The target was a glutathione transferase from Ecdysozoa, possibly a single domain of it, and the binder was an antibody Fv.

Target sequence: MVNYKLTYFNVTGLAEPIRLLLHQSGIKFEDIRFDFEEWPKIKPTTPLGQVPVLEIDGKPFVQSKAIARFIARKNN

Starting design: VH: EVQLVESGGGLVKPGGSLRLSCAASGFTFSNYFMHWVRQAPGKGLEWVSSITSKRGTTYYADSVKGRFTISRDNSGNSLFLQMNSLRVEDTAVYYCARLALIEVGGGVVEIFDNWGQGTLVTVSS VL: QSVLTQTPSASGTPGQRVTISCSGSRSNSGYYDDYWFQQFPGAAPQLLIYRNDIRPSGVPARFSGSKSDTSASLAISGLRSEDEAHYYCAAWGSSGADLVFGGGTKVTVL

Computed backbone of the complex, before any changes:
Amino acid sequence: MVNYKLTYFNVTGLAEPIRLLLHQSGIKFEDIRFDFEEWPKIKPTTPLGQVPVLEIDGKPFVQSKAIARFIARKNN
Amino acid sequence: EVQLVESGGGLVKPGGSLRLSCAASGFTFSNYFMHWVRQAPGKGLEWVSSITSKRGTTYYADSVKGRFTISRDNSGNSLFLQMNSLRVEDTAVYYCARLALIEVGGGVVEIFDNWGQGTLVTVSS
Amino acid sequence: QSVLTQTPSASGTPGQRVTISCSGSRSNSGYYDDYWFQQFPGAAPQLLIYRNDIRPSGVPARFSGSKSDTSASLAISGLRSEDEAHYYCAAWGSSGADLVFGGGTKVTVL
């Protein structure tokens, strides 16, 4: 089973199109949200010091539009 | 228009104290992380301290830890730096700077988009 | 604190390309963004480049940033007399909250 984990701030922002596409595609995922105050602690754990991050079986993907295109191609 | 105006600098003897203020206007101050950065005369920039926006989590350079305290008053749109046990090497222009988090190029990035003009602190006998 | 090492000075004639380097340990993160600031004499620093290569609105396209491994570069193409200033690189330290500055580069226009 492929495990999807999305990490972003606890707002809609750049992650919301990814969340919606995952839901529309019927893909279950872990929706990890954190507040702005936690960013200095979270930032070193991210691949480019950036969010959103989508992990697919532990492999991280960044940049929200590239992530969305990947999900769309994989599920067409 | 975003403005940051530092005040409270001056001449002080070694071992003395000063309190710097940074008055913010033109933006929702409580949404932004704030920083103090200093520059000794003829020298480069040195980060001093940071404070997060709402919880007020603080971070300090090793050179000032235990002597300086950063704080903020979000209702009064003000950032502060309490400087105790001042040393000659603390002589510098002190700048406050705003850190913005922006969504660009498919990710969130931090930018230092606004700085004050600075206030001079001179520590001398 | 981590140390960022910049070339201390660079010079060129109007129209030339000047490149400034910034190297050093950033707690070996490699993934933290680099910043460049421009500072004219007597003035506060101003943001020139963020996220390695992005210009804020109003920064001319002749300024460009790049990064490879633990080294960052700022290039000024089409050098102009108004570009004479100090330039500082910066990067986040290991805590993610400490900002580390390079020692600065004085650019002189001949």
């Amino acid at each position: 089973m492929v495990n999807y984990k999305l990490t972003y701030f606890n707002v809609t922002g750049l992650a919301e199109p990814i969340r919606l596409l995952l839901h529309q595609s019927g893909i279950k995922f872990e929706d990890i949200r954190f507040d702005f105050e936690e960013w200095p602690k979270i930032k070193p754990t991210t691949p480019l010091g950036q969010v959103p991050v989508l992990e697919i079986d532990g492999k991280p993907f960044v940049q929200s539009k590239a992530i969305a295109r990947f999900i769309a191609r994989k599920n067409n | 228009e975003v403005q940051l105006v530092e005040s409270g600098g001056g001449l002080v003897k070694p071992g003395g104290s000063l309190r710097l203020s940074c008055a913010a206007s033109g933006f929702t101050f409580s949404n932004y992380f704030m920083h103090w950065v200093r520059q000794a005369p003829g020298k480069g920039l040195e980060w001093v301290s940071s404070i997060t926006s709402k919880r007020g989590t603080t971070y300090y350079a090793d050179s000032v830890k235990g002597r300086f305290t950063i704080s903020r008053d979000n209702s009064g749109n003000s950032l502060f730096l309490q400087m105790n046990s001042l040393r000659v090497e603390d002589t510098a222009v002190y700048y406050c700077a705003r850190l913005a988090l922006i969504e660009v190029g498919g990710g969130v990035v931090e930018i230092f988009d606004n700085w004050g003009q600075g206030t001079l602190v001179t520590v001398s006998s | 604190q981590s140390v960022l090492t910049q070339t201390p000075s660079a010079s060129g004639t109007p129209g030339q390309r000047v490149t400034i380097s910034c190297s050093g340990s950033r707690s070996n993160s490699g993934y933290y963004d680099d910043y460049w600031f421009q500072q004219f004499p007597g003035a506060a620093p101003q943001l020139l480049i963020y996220r390695n290569d992005i210009r804020p609105s109003g920064v001319p396209a002749r300024f460009s940033g790049s990064k490879s491994d633990t080294s960052a570069s700022l290039a000024i193409s089409g050098l102009r007399s108004e570009d004479e200033a100090h330039y500082y690189c910066a990067a986040w330290g290991s805590s993610g909250a400490d900002l580390v500055f390079g020692g600065g580069t004085k650019v002189t226009v001949l």

The site included strand residues Tyr8 and Phe9, a helical patch from Phe36 to Pro44, a loop from Thr46 to Pro52, and Leu14, Gln63 and Ser64. Binder residues carry a VH or VL label, and unlabelled residues are the target's. Numbering runs sequentially along each chain.

All structures were models, and all binding effects were predicted from them rather than measured. Each candidate was built on the parent, the best design at that point.

## Candidate 1

Arginine in place of VH Gly105, isoleucine in place of VL Tyr31 and valine in place of VL Ala97 were predicted to be tolerated, and the parent stayed. The larger valine in CDR-L3 reached Pro40, while isoleucine in CDR-L1 only grazed Pro47 and Leu48, where tyrosine had rested. Gain and loss may have cancelled.

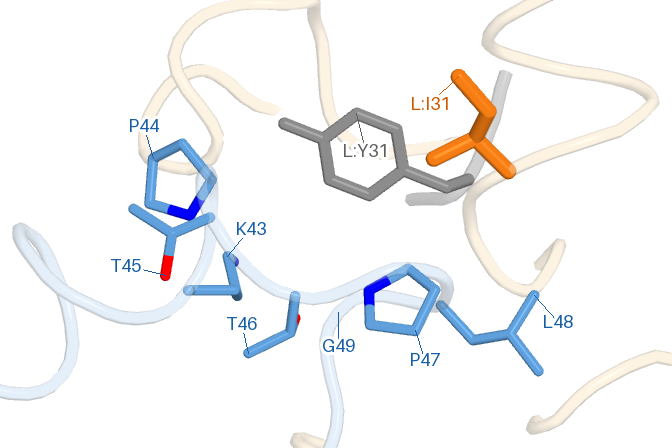
Isoleucine (orange) in place of VL Tyr31 (gray), with target residues Lys43 to Gly49 (blue). Throughout, dashed lines are the polar contacts of just the one model drawn; some don't hold up in repeat predictions, and the text doesn't count them.

## Candidate 2

Glycine in place of VH Phe33, tyrosine in place of VH Arg55 and valine in place of VH Glu103 underperformed in silico. No reliable pose emerged. Possible causes spanned all three VH loops: losing a ring against Phe36 and Pro40, a salt bridge to Asp35 and a hydrogen bond to Tyr8.

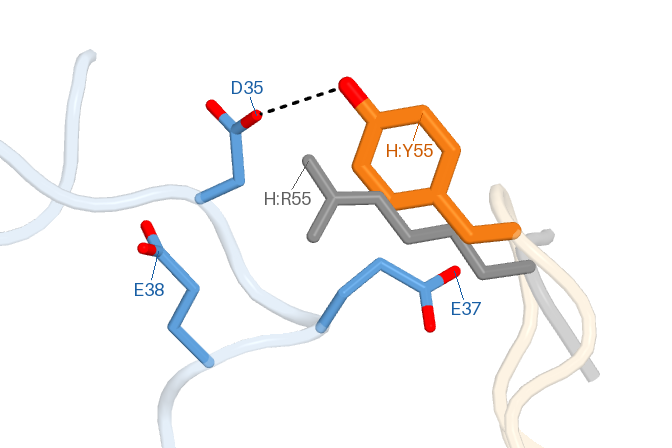
Tyrosine in place of VH Arg55, with Asp35, Glu37 and Glu38.

## Candidate 3

With histidine in place of VH Ser53, valine in place of VH Glu103 and leucine in place of VH Gly106, the design scored level with the parent, which was retained. Histidine and valine met Phe36, and leucine reached Pro17 and Ile18. This packing perhaps offset lost CDR-H3 hydrogen bonds, including those to Val51 and Ser64.

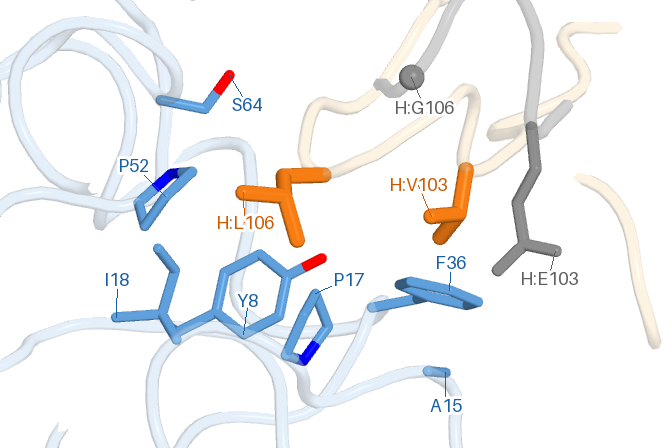
Leucine in place of VH Gly106 and valine in place of VH Glu103, with Tyr8, Pro17, Ile18 and Phe36, the parent overlaid on the new pose.

## Candidate 4

Lysine in place of VH Phe33, leucine in place of VH Glu103 and glutamate in place of VL Trp92 were predicted to be damaging. The complex could not be modelled confidently. Two rings that had lain against the helical patch became charged side chains, which plausibly covered it less well.

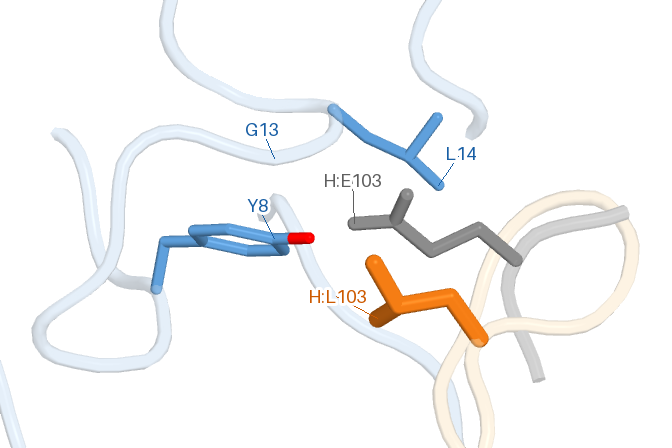
Leucine in place of VH Glu103, with Tyr8, Gly13 and Leu14.

## Candidate 5

Leucine in place of VH Tyr59, glutamate in place of VL Trp92 and arginine in place of VL Ser95 came out behind in the prediction. The pose was uncertain, but losing the aromatic surfaces against Pro40 and Lys43 may have mattered.

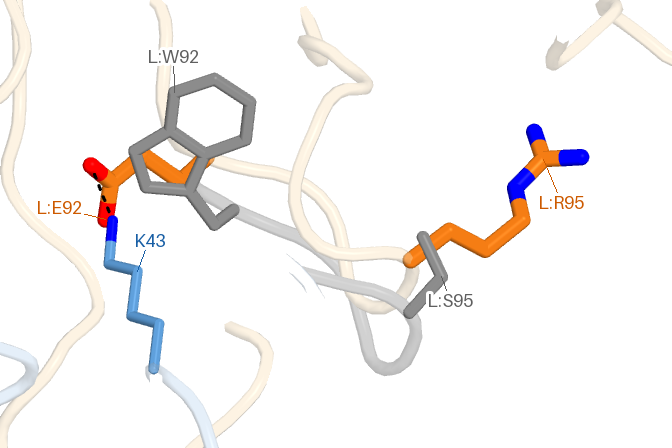
Glutamate in place of VL Trp92 and arginine in place of VL Ser95, with Lys43.

## Candidate 6

Asparagine in place of VH Gly106, leucine in place of VH Gly107 and methionine in place of VL Trp92 left the prediction about even, so the parent stood. Leucine in CDR-H3 settled against Gln50, possibly compensating for lost backbone bonds to Ser64 and Val51 and for tryptophan's contact with Lys43.

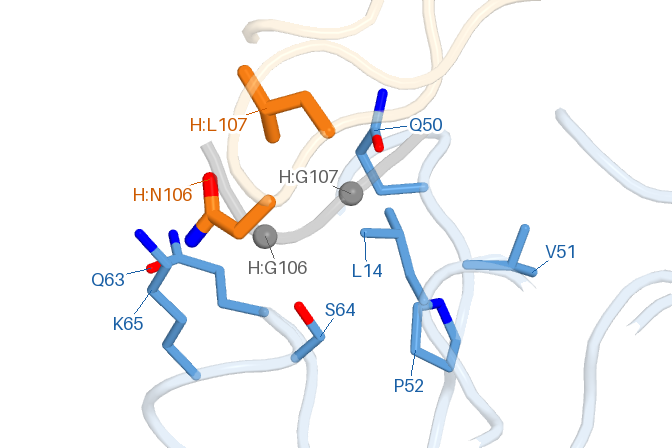
Asparagine in place of VH Gly106 and leucine in place of VH Gly107, with Gln50, Val51 and Ser64.

## Candidate 7

Leucine in place of VH Val104, proline in place of VL Tyr32 and valine in place of VL Ala97 outperformed the parent in silico and were carried forward. In CDR-L1, proline lay against Leu48, whereas tyrosine had met Pro44. Valine again reached Pro40, and leucine brushed Leu14. A closer nonpolar fit may explain the gain, though no swap was isolated.

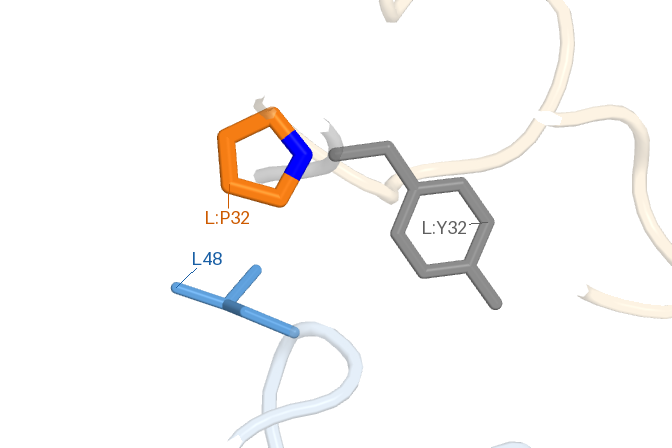
Proline in place of VL Tyr32, with Leu48, the parent overlaid on the new pose.

## Candidate 8

Arginine in place of VH Ser53, threonine in place of VH Leu99 and isoleucine in place of VL Tyr31 were predicted to be advantageous, giving a new parent. In CDR-H2, arginine turned a hydrogen bond with Glu37 into a salt bridge and leaned on Phe36, a plausible benefit. Threonine, like the leucine before it, made no lasting contact. Isoleucine kept tyrosine's packing against Gly49, but not Lys43 or Leu48.

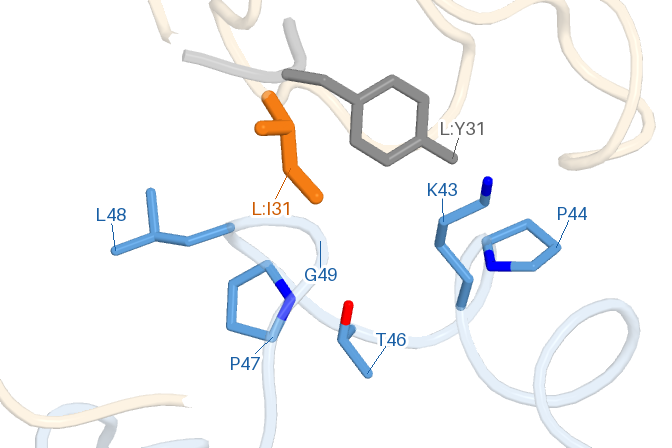
Isoleucine in place of VL Tyr31, with Lys43, Leu48 and Gly49.

## Candidate 9

Tyrosine in place of VH Val108, aspartate in place of VH Glu110 and tyrosine in place of VL Val97 scored far below the parent. The contacts did not explain this: the tyrosines preserved packing against Tyr8, Phe9 and Pro40, and the shorter acid still bonded to Trp39 and Lys43.

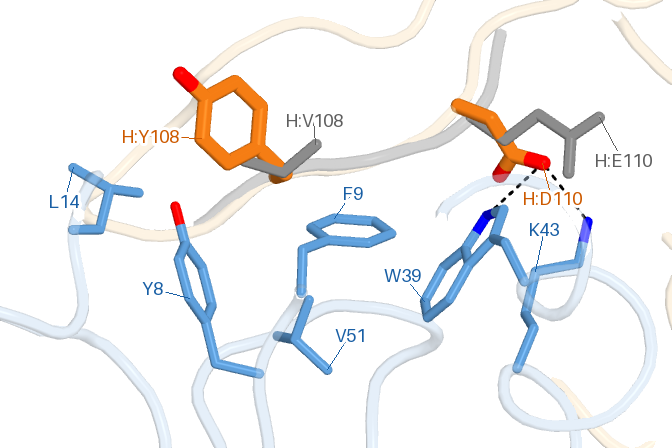
Tyrosine in place of VH Val108 and aspartate in place of VH Glu110, with Tyr8, Phe9, Trp39 and Lys43.

## Candidate 10

With proline in place of VL Gly30, threonine in place of VL Ser95 and leucine in place of VL Val97, the design came out far behind in the prediction. Leucine still met Pro40, but VL Arg51 lost its bond to Leu48 and VL Trp92 left Lys43. Exchanging flexible glycine for rigid proline may have disturbed the neighbouring loops.

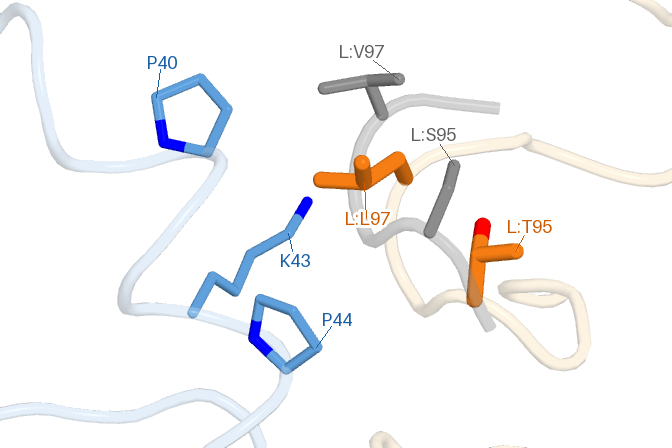
Leucine in place of VL Val97 and threonine in place of VL Ser95, with Pro40, Lys43 and Pro44.

## Candidate 11

Tyrosine in place of VH Arg55, isoleucine in place of VH Glu103 and tyrosine in place of VL Ile31 were predicted to be severely damaging. No dependable pose was found. The arginine had paired with Asp35 and Glu38, so removing its charge may have contributed.

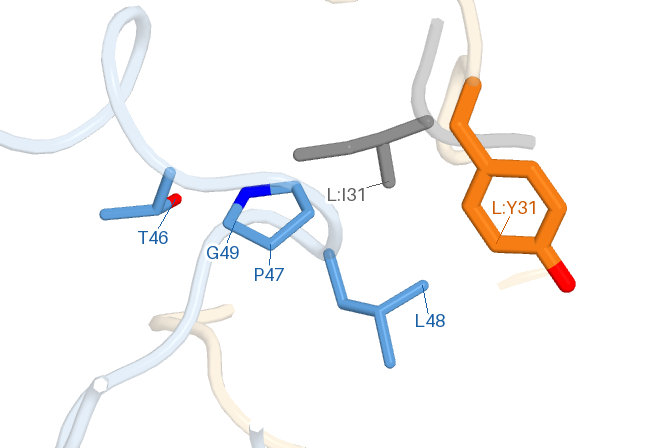
Tyrosine in place of VL Ile31, with Thr46 to Gly49, the candidate overlaid on the parent's pose.

## Candidate 12

Serine in place of VH Arg53, valine in place of VH Glu103 and proline in place of VH Val108 greatly underperformed in silico. Serine gave up the Glu37 salt bridge, and proline, which lacks an amide hydrogen, made no backbone bond to Val51. VH Gly106 also released Ser64. These losses probably outweighed valine's added contact with Phe9.

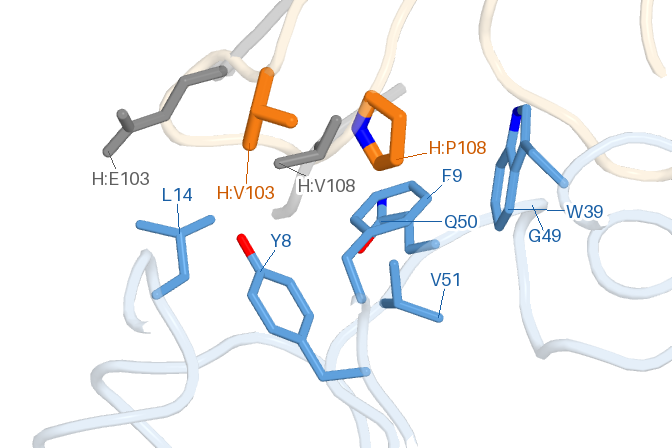
Proline in place of VH Val108 and valine in place of VH Glu103, with Phe9, Leu14, Trp39 and Val51.

## Candidate 13

Glutamine in place of VH Arg53, arginine in place of VH Gly105 and arginine in place of VL Ser95 scored above the parent and were kept. The contacts offered no clear reason. Glutamine retained only the backbone bond to Glu37, while the new arginines merely skimmed Gln63 and Pro40. The Glu37 salt bridge was apparently dispensable.

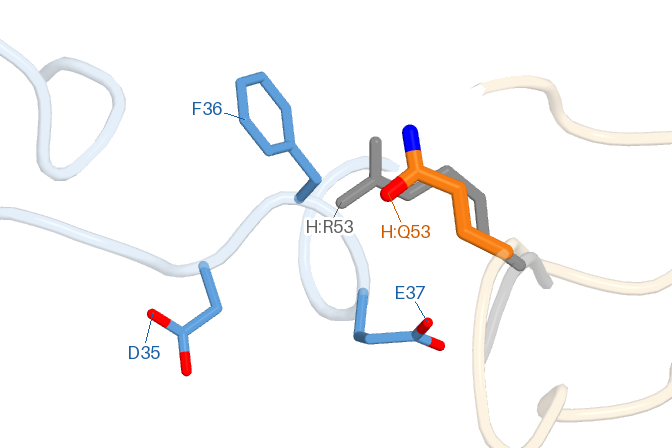
Glutamine in place of VH Arg53, with Asp35, Phe36 and Glu37.

## Candidate 14

Asparagine in place of VH Gln53, lysine in place of VH Arg105 and histidine in place of VH Gly106 scored far below the parent. Backbone bonds to Glu37 and Ser64 survived, and histidine added contact with Gln63 and Lys65. However, VH Tyr59 left Pro40, VH Leu101 left Trp39 and VL Ile31 left Lys43, suggesting a poorer seat on the helical patch.

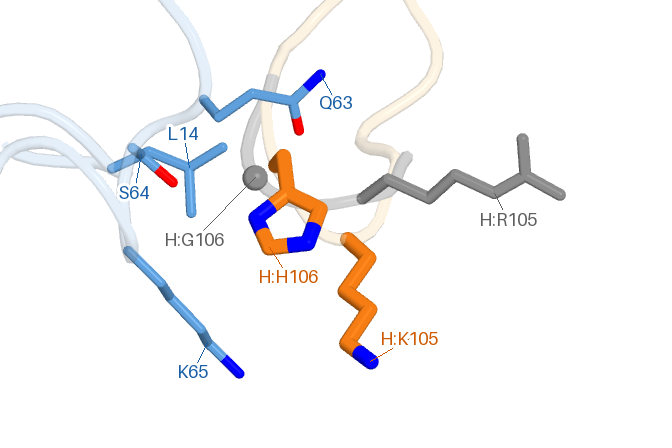
Histidine in place of VH Gly106 and lysine in place of VH Arg105, with Gln63, Ser64 and Lys65.

## Candidate 15

Tryptophan in place of VH Glu103, isoleucine in place of VH Gly107 and threonine in place of VL Gly96 were predicted to be very damaging. The binder could not be placed with confidence. All three swaps added bulk, which may have crowded the surface around Leu14, Gln50 and Lys43.

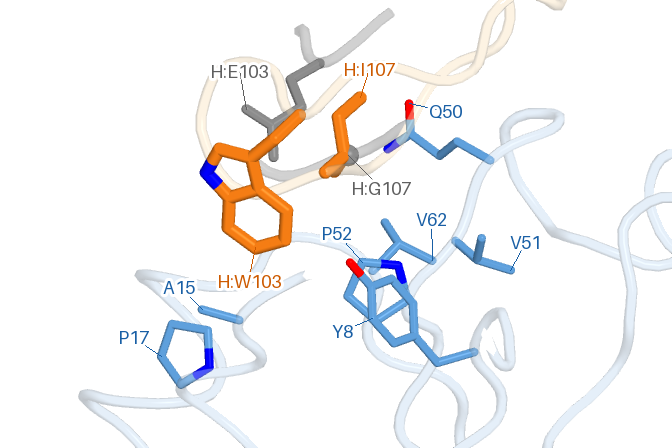
Isoleucine in place of VH Gly107 and tryptophan in place of VH Glu103, with Tyr8, Gln50, Val51 and Pro52.

## Candidate 16

Serine in place of VH Gln53, tyrosine in place of VL Ile31 and alanine in place of VL Val97, all starting residues, came out far behind in the prediction. Serine regained a hydrogen bond to Glu37, but tyrosine lost isoleucine's hold on Lys43 and Gly49, alanine scarcely reached Pro40, and VL Pro32 left Leu48. Thinner VL packing was a likely cause.

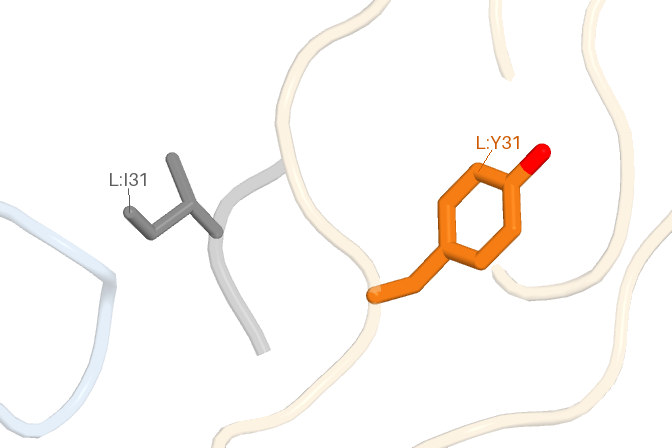
Tyrosine in place of VL Ile31, the parent overlaid on the new pose, with no target residue near enough to draw.

## The final design

Candidate 13 was the best overall and scored far above the start in the prediction. It carried VH Gln53, Thr99, Leu104 and Arg105, together with VL Ile31, Pro32, Arg95 and Val97, and its modelled interface was confident.

Final design: VH: EVQLVESGGGLVKPGGSLRLSCAASGFTFSNYFMHWVRQAPGKGLEWVSSITQKRGTTYYADSVKGRFTISRDNSGNSLFLQMNSLRVEDTAVYYCARTALIELRGGVVEIFDNWGQGTLVTVSS VL: QSVLTQTPSASGTPGQRVTISCSGSRSNSGIPDDYWFQQFPGAAPQLLIYRNDIRPSGVPARFSGSKSDTSASLAISGLRSEDEAHYYCAAWGSRGVDLVFGGGTKVTVL

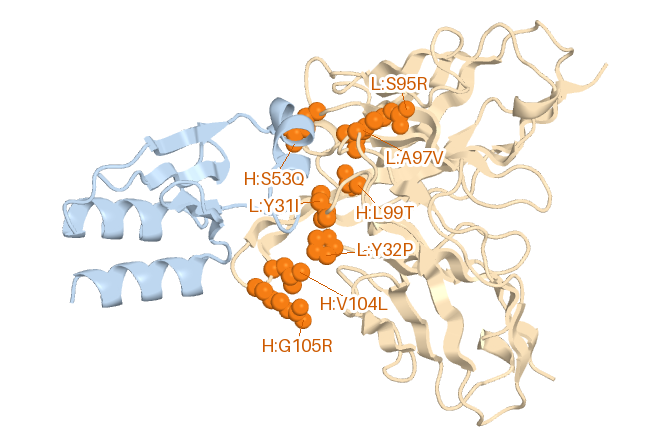
The final complex, with the target pale blue, the binder pale orange and side chains changed from the start as orange spheres.

## What the target wanted

On the helical patch, the predictions favored aromatic cover from VH Phe33, VH Tyr59 and VL Trp92, an aliphatic VH Leu101, and VH Glu110 bonded to Trp39 and Lys43. Glu37 took hydrogen bonds from VH positions 52 to 54, largely through their backbone.

They also favored compact nonpolar side chains: VL Val97 on Pro40, VL Ile31 and VL Pro32 beside Gly49 and Leu48, and VH Val108 on Tyr8 and Phe9. In CDR-H3, VH Val108 and VH Gly106 supplied backbone bonds to Val51 and Ser64, while VH Glu103 rested against Leu14.

Because swaps always came in threes, the warnings remained tentative. The predictions disfavored combinations that put charge where the aromatic cover had been, replaced VH Arg55 with tyrosine, set tyrosine or proline at VH position 108, or made VL position 97 larger or smaller than valine.